# Designing a minibinder against the death-on-curing protein

The target is the death-on-curing protein, or possibly one domain of it, and the binder is a helical miniprotein of 68 residues.

Target sequence: MPFILIRDGVIEALQAEMATQHACSPSGDMGTERGLRERSLMKLMHARVKALNESKATDLASLAACYGYALAHDQLFFDANLPTALTTIELLLSLNGYALSADDTTCFLGLLVVANGELSAENFASWIRKHIVPRPLSLPERREGRINERQAL

Starting binder: EFFKRKERRLLIRMLERFVLSLPEDMTVDEEKEEVRAIFRLADRLVPPSEEEAEHEDGEEARAARRRR

Structure prediction before any mutation:
Amino acid sequence: MPFILIRDGVIEALQAEMATQHACSPSGDMGTERGLRERSLMKLMHARVKALNESKATDLASLAACYGYALAHDQLFFDANLPTALTTIELLLSLNGYALSADDTTCFLGLLVVANGELSAENFASWIRKHIVPRPLSLPERREGRINERQAL
Amino acid sequence: EFFKRKERRLLIRMLERFVLSLPEDMTVDEEKEEVRAIFRLADRLVPPSEEEAEHEDGEEARAARRRR
Repeated sequence: MPFILIRDGVIEALQAEMATQHACSPSGDMGTERGLRERSLMKLMHARVKALNESKATDLASLAACYGYALAHDQLFFDANLPTALTTIELLLSLNGYALSADDTTCFLGLLVVANGELSAENFASWIRKHIVPRPLSLPERREGRINERQAL
Repeated sequence: EFFKRKERRLLIRMLERFVLSLPEDMTVDEEKEEVRAIFRLADRLVPPSEEEAEHEDGEEARAARRRR
């Protein structure tokens, strides 16, 4: 069954906030061409994630890796791609009843390796899969990976 | 410094609750405004951090890249 995905608008908003937090400012006039590139890459990322989610063999780690690869490796946005990638992965997992077990430094180092092109999307998925845990107890309901009833109305 | 674990956990929970409650007819602009509001609220709810002073996030950038 398909997992809960993240809308593009949420990812754009996450990046905008991360860029503010990190105070990285681009030089020159980068608006129109950068905007077109971002929209194109966002559309591609969304299409890949949606197609993967409709696959019979998909799992949550593969979806998370797809988001993380697009943001970190393909540098979808002009800046703040690594913090955006981490937050996007964490949100995806949380929406589907899971969390990352790795600490902040380990997560960031993993994303840096992806960004440097030294880890394939498949190997990144394997890394995430080793670090997924069920979300620790704050909600009474824990699902075994099925879609949530609240989403399926 | 939004990468501290406790602050990130609060933020992720707030974002999760928002995403799960999203109306189908909310516009992209409304979506962005709500996420922005969530970040602002999370920042206001994070207690002053006494351990932040010893974390030097930029140190590795200075040590590694300044050798040129």

The site spans two helical stretches of the target, roughly Val10 to Gln21 and Leu86 to Asn96, with loops carrying Arg7 and Arg135 at its edges. The binder meets it mainly with its first two helices. All structures and effects described here are computational predictions, assessed at the interface rather than measured. Each mutant is made from, and compared with, the baseline: the best design up to that point.

1. What happens when the binder's first helix takes F3I, K4E, R5L and E16L? Binding is predicted to weaken sharply, and the mutant cannot be placed reliably on the target. In the baseline, binder Arg5 forms a salt bridge with target Asp104, while binder Glu16 hydrogen-bonds to target Ser94 and pairs with Arg135. Leucine can do none of this, which may explain the loss, though no single mutation can be blamed.

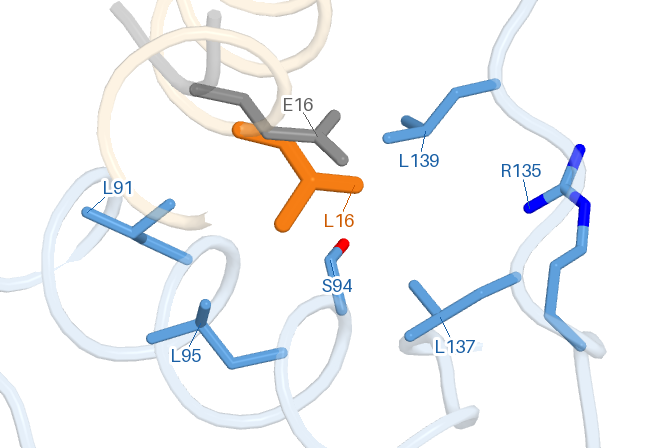
E16L near target Ser94, Leu95 and Arg135, with the old side chain in gray, the new one in orange and target residues in blue. In every panel, a dashed line is a polar contact in that particular model; the description keeps to bonds found in a majority of the models.

2. How does the binder fare with E16R, E24R, E31K and F39L? Predicted binding is far weaker, with no trustworthy structure. Binder Glu16 and Glu31 pair with target Arg135 and Arg7 respectively, so making them positive probably trades attraction for repulsion. F39L also removes a ring that lies against target Leu14, Glu17 and Met18. The effects cannot be separated.

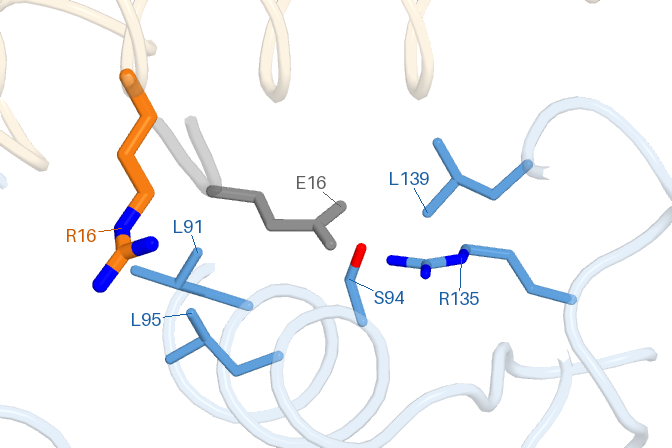
E16R, overlaid on the baseline pose, near target Ser94, Leu95 and Arg135.

3. What about I12V, L20R, V35I and A53G? Together they leave predicted binding about the same, so the baseline stays. Binder Val12 rests against target Glu90 as isoleucine did, and binder Ile35 reaches target Val10 as well as Ala13. Binder Arg20 keeps the contact with target Leu95 but brings a like charge near Arg135, while position 53 stays off the interface. Small gains and costs may cancel.

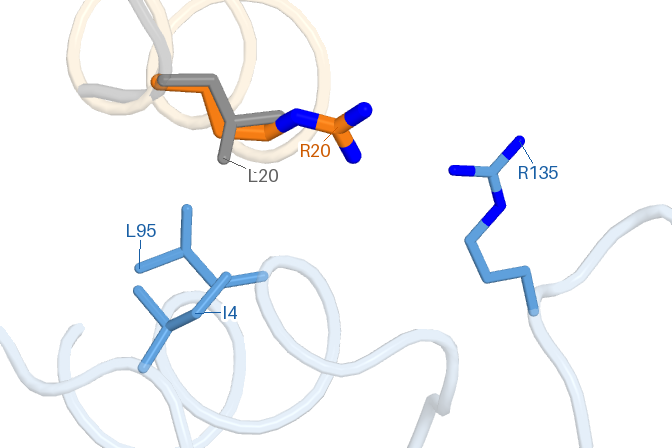
L20R beside target Ile4, Leu95 and Arg135.

4. What do R8N, V19R and R36K do? They are predicted to weaken binding greatly, leaving the binder's position uncertain. Binder Arg8 makes a salt bridge with target Glu90 that a neutral asparagine cannot replace. Binder Val19 sits against target Val10 and Leu95, a greasy spot likely to resist a long, charged arginine. Either looks more disruptive than swapping arginine for lysine beside target Glu17, but that is an inference.

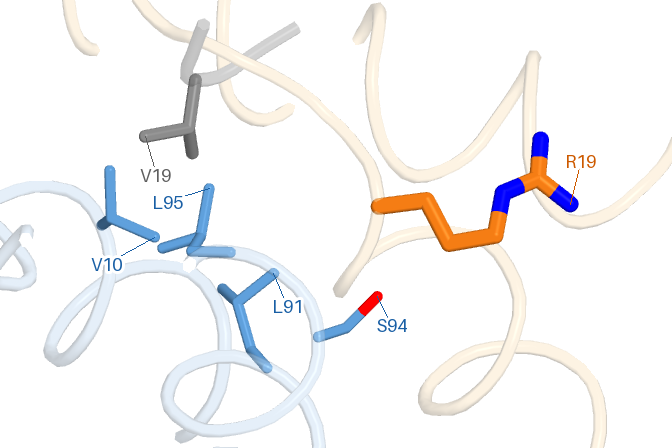
V19R, overlaid on the baseline pose, near target Val10, Leu91 and Leu95.

5. Does E54D make a difference? Predicted binding is essentially unchanged, and the mutation is not kept. Position 54 lies in the binder's third helix, where neither acid has a lasting contact with the target.

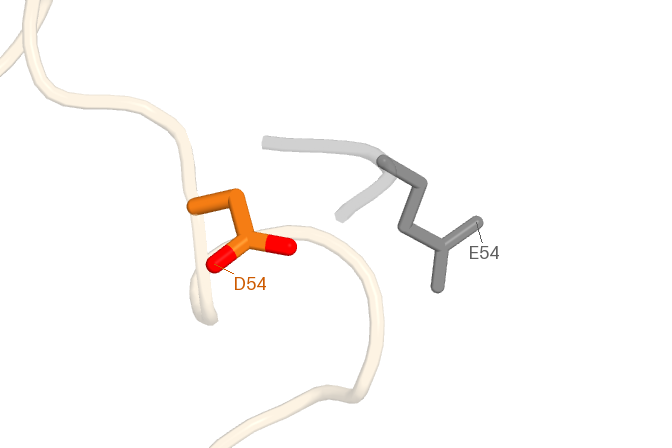
E54D, with no target residue close enough to draw.

6. What is the effect of F3M? Binding is predicted to hold level, so the baseline stands. Binder Phe3 only grazes target His22, Asp104 and Phe108, and methionine just brushes Asp104. Binder Arg5 now also leans on Asp104, without evident benefit.

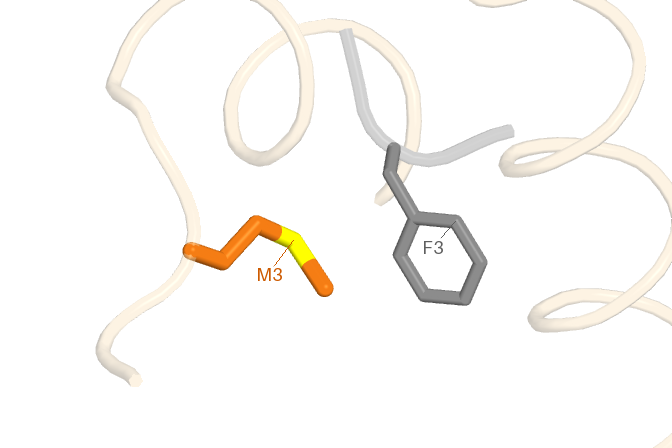
F3M in the binder's first helix, with no target residue within drawing range.

7. And F3N, at the same position? This mutation is predicted to strengthen binding, and it becomes the baseline. Binder Asn3 makes no persistent contact with the target. Elsewhere, binder Val35 gains target Leu14 while binder Arg36 eases away from target Glu17. Since methionine made no difference, a small polar residue may suit this peripheral position better than a greasy one, but the contacts offer no direct explanation.

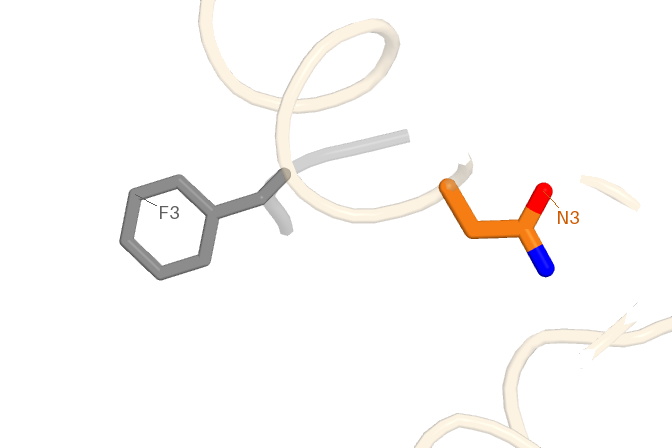
F3N, shown without target residues because none is near enough.

8. What does F2E do next door? It has no clear effect on predicted binding and is left behind. The binder's pose shifts, but neither phenylalanine nor glutamate at position 2 engages the target consistently.

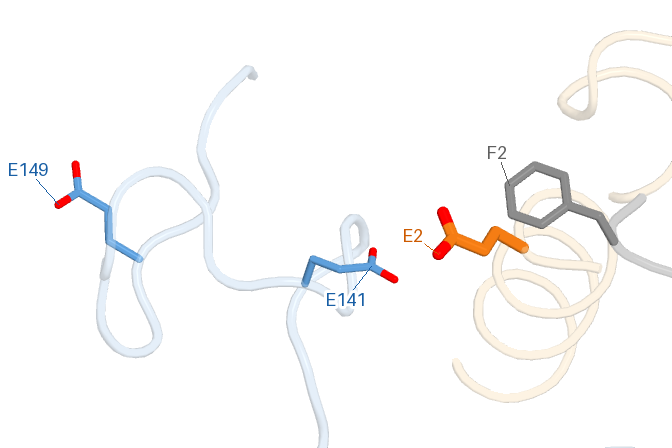
F2E with target Glu141 and Glu149.

9. How do K6E, L15Q, F18Y and L22E play out? The prediction is much weaker binding, with no dependable placement. Binder Leu15 sits against target Leu14 and Leu91, and a polar glutamine there plausibly spoils the hydrophobic center of the interface. Binder Leu22 lies along target Arg7, Phe18 only skims target Val10, and Lys6 has no regular partner. L15Q is thus the main suspect, although it is not tested alone.

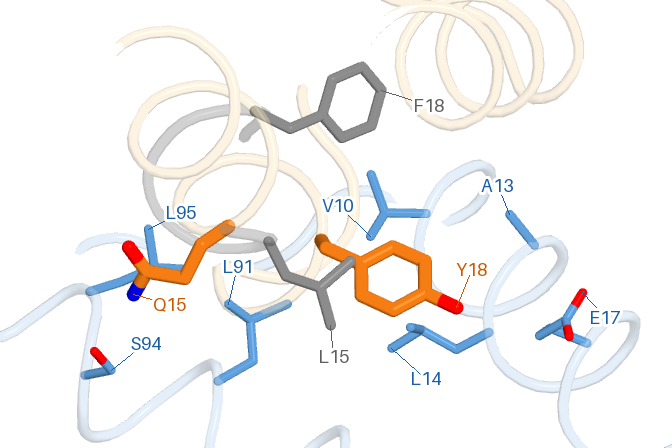
L15Q and F18Y, overlaid on the baseline pose, near target Val10, Leu14 and Leu91.

10. What does F39Y change? Predicted binding strengthens, and the tyrosine is carried forward. In the binder's second helix, Phe39 contacts target Leu14, Glu17 and Met18, whereas Tyr39 keeps the latter two and exchanges Leu14 for Gln21. A ring with a polar tip probably suits this border between greasy and polar surface, though no new hydrogen bond appears.

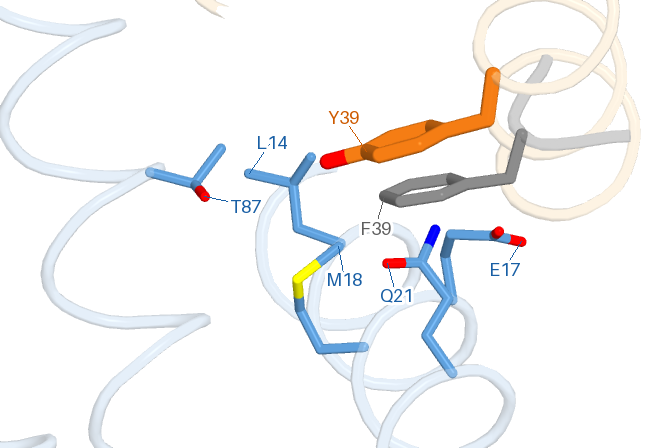
F39Y among target Leu14, Glu17, Met18 and Gln21.

11. What comes of R5D, L22A and R36S? The combination is predicted to strengthen binding, and all three enter the baseline. Binder Arg5, by now resting on target Asp103, gives way to an aspartate with no stable contact. Binder Ala22 only brushes target Arg7, where leucine lay against it, and Ser36 is as marginal to target Glu17 as arginine was. Meanwhile, binder Glu31 settles against target Val10. Shorter side chains at the rim may let the helices seat better, but the contacts do not show which mutation matters.

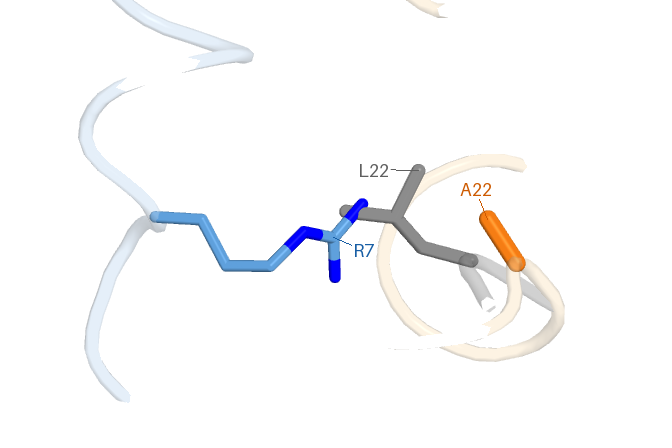
L22A beside target Arg7.

12. Where do L20R, V28T, E31Y and V35I take the design? They yield stronger predicted binding and form the new baseline. Binder Arg20 stays against target Leu95 and adds a hydrogen bond to its backbone, despite the like charge of target Arg135 nearby. Binder position 28 moves from target Glu12 to Gly9, and Ile35 retains target Ala13 and Leu14. Binder Tyr31 covers target Gly9 and Val10, giving up glutamate's salt bridge to Arg7 and its hydrogen bond to the Val10 backbone. The backbone of binder Ala22 gains a hydrogen bond with Arg7. L20R and V35I were part of neutral mutant 3, so the gain may come from the other two mutations or from the altered surroundings.

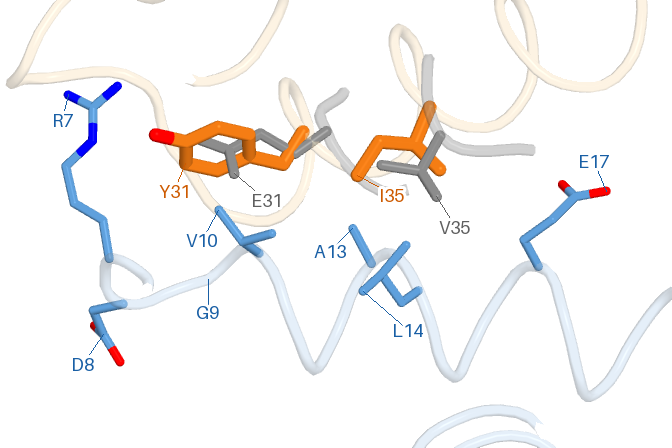
E31Y and V35I near target Arg7, Gly9, Val10, Ala13 and Leu14.

13. Does D43S matter? Predicted binding hardly moves, and the aspartate stays. This part of the binder's second helix has no sustained contact with the target, with or without the charge.

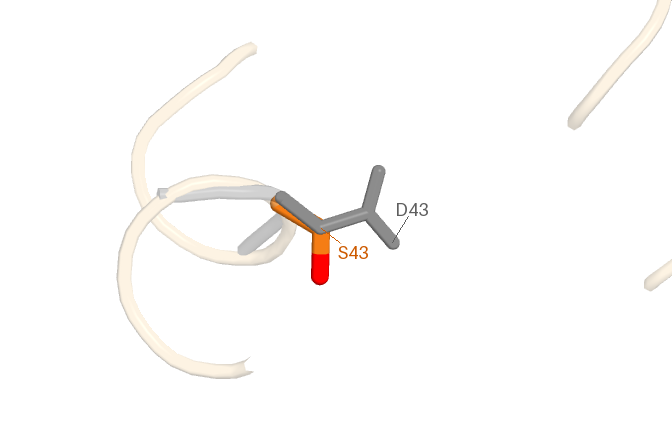
D43S, with no target residue near enough to show.

14. How about D29E? The mutant is predicted to bind about as well as the baseline and is set aside. Although position 29 lies between binder residues that touch the target, neither the shorter nor the longer acid finds a consistent partner.

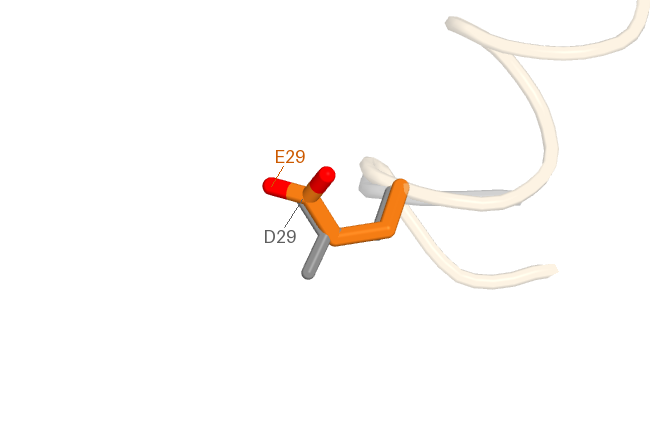
D29E, with no target residue in drawing distance.

15. What follows from E24T in the loop between the first two helices? There is no real change in predicted binding, so it is not adopted. Both side chains merely skim target Arg7. The pose shifts: binder Phe2 meets target Ala99 and Val133, and binder Lys4 forms a salt bridge with target Glu90, while binder Arg8 stops lying against that glutamate. The new contacts bring no net advantage.

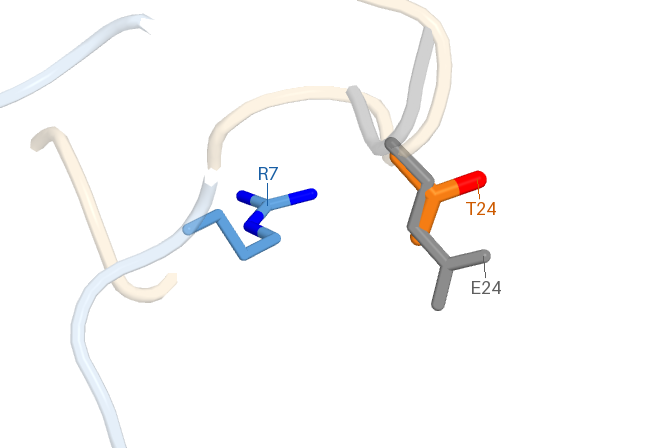
E24T next to target Arg7.

16. What results from T28Q, Y31I, I35Y and P48Q? Predicted binding drops steeply, and no convincing pose emerges. In the baseline, binder Thr28, Tyr31 and Ile35 fit along target Gly9, Val10, Ala13 and Leu14, while Pro48 is off the interface. Glycine and alanine let a helix approach closely, so larger residues at 28 and 35 may crowd it just as the ring at 31 is lost. No one cause is isolated.

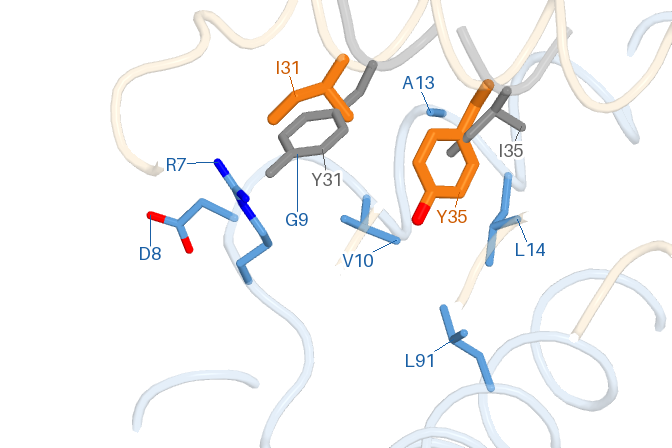
Y31I and I35Y near target Gly9, Val10, Ala13 and Leu14.

17. What is the outcome of R8N, I12N, Y31I and I35W? Binding is predicted to be far weaker, and the arrangement of the complex is in doubt. Binder Arg8 by now hydrogen-bonds to target Thr87 and forms salt bridges with Glu90 and Asp104, a network asparagine is unlikely to maintain. Binder Ile12, which lies on Glu90, turns polar too. As in mutant 16, the binder also loses Tyr31 and gains a bulky ring at 35, so either helix could be responsible.

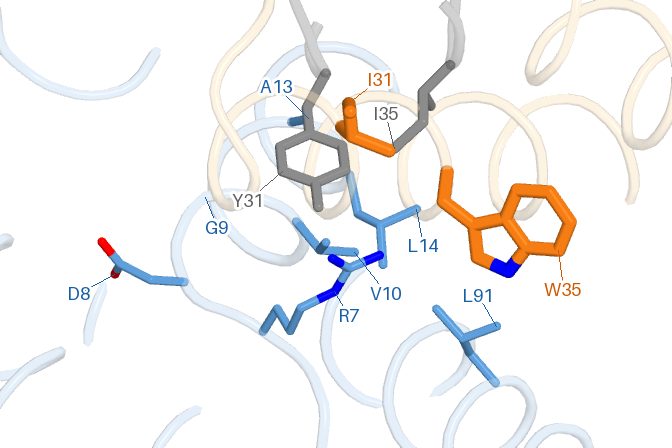
I35W and Y31I, overlaid on the baseline pose, near target Val10, Ala13 and Leu14.

18. How does a mutant with R8Y, I12L, R20S and L45V compare? Its predicted binding is weaker, so the baseline remains. The pose shifts, and binder Tyr8 hydrogen-bonds to target Glu90 but lacks arginine's salt bridges and its bond to Thr87. Binder Ser20 loses the hydrogen bond to target Leu95's backbone, and Val45 no longer reaches target Arg142. Binder Leu12 adds contacts with target Leu91 and Ser94, apparently too little to compensate.

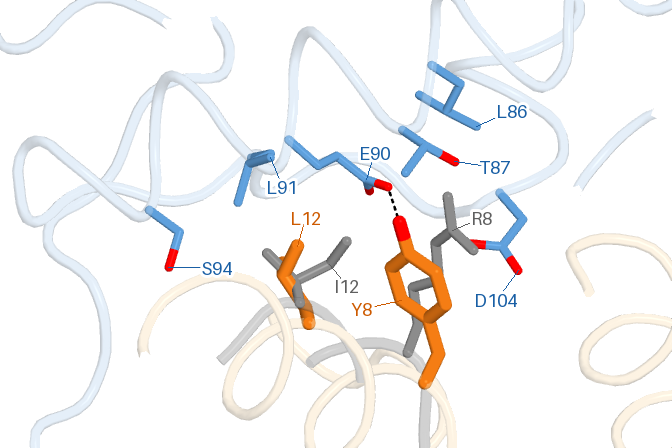
R8Y and I12L near target Thr87, Glu90, Leu91, Ser94 and Asp104.

19. What does P47A do? It leaves predicted binding much as it was and is not retained. Neither residue in this binder loop holds on to the target. A hydrogen bond appears between binder Tyr31 and target Arg7, with no discernible gain.

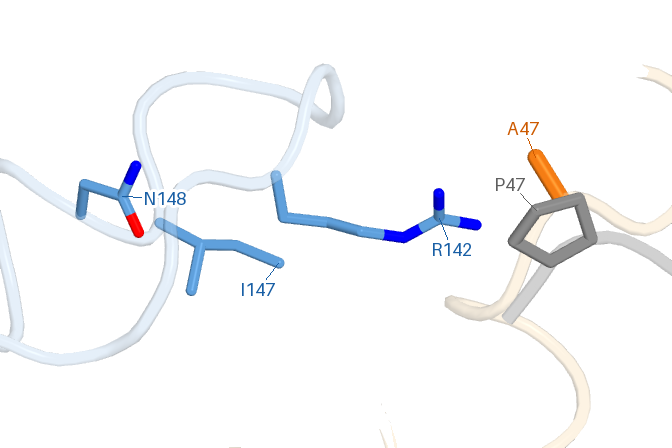
P47A with target Arg142, Ile147 and Asn148.

The best design overall is mutant 12, which carries F3N, R5D, L20R, L22A, V28T, E31Y, V35I, R36S and F39Y. It is predicted to bind far more strongly than the starting binder, and its interface is modelled with confidence.

Final binder: EFNKDKERRLLIRMLERFVRSAPEDMTTDEYKEEISAIYRLADRLVPPSEEEAEHEDGEEARAARRRR

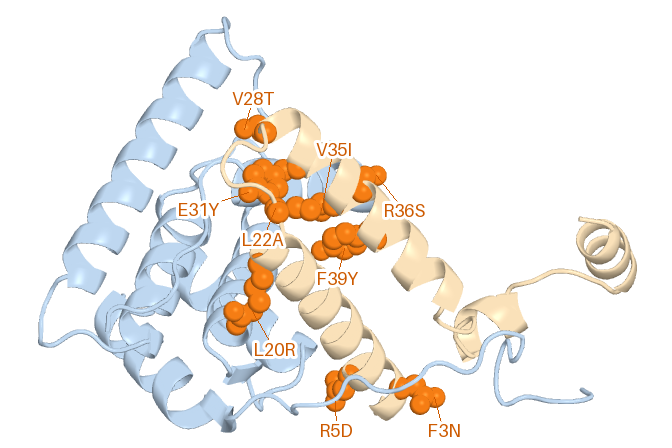
The final complex, with the target in pale blue, the binder in pale orange and side chains that differ from the start as orange spheres.

What does this target want from a binder? Along the first helix, the predictions favor a hydrophobic center flanked by complementary charges. Binder Leu15 and Val19 cover target Leu14, Val10 and Leu95, with an aliphatic residue at 12 alongside. Binder Arg8 serves target Glu90 and Asp104, while binder Glu16 serves target Ser94 and Arg135. Every mutant that alters position 8, 15, 16 or 19 has weaker predicted binding, though each carries other mutations too. Binder Arg9, Arg13 and Arg20 add hydrogen bonds to the target's backbone, but the first two are never varied.

Along the second helix, the predictions favor tyrosine at 39, facing target Glu17, Met18 and Gln21, a preference supported by a single mutation. With less certainty, they favor a small residue at 28, tyrosine at 31 and valine or isoleucine at 35, following the target surface from Gly9 to Leu14. At the rim, asparagine is favored at 3, and short side chains do well as a group at 5, 22 and 36.

The changes to avoid, by these predictions, are polar or charged residues at 15 and 19, loss of the charges at 8 and 16, and large rings at 35. The substitutions tried away from the interface, at 29, 43, 47 and 54, offer little either way.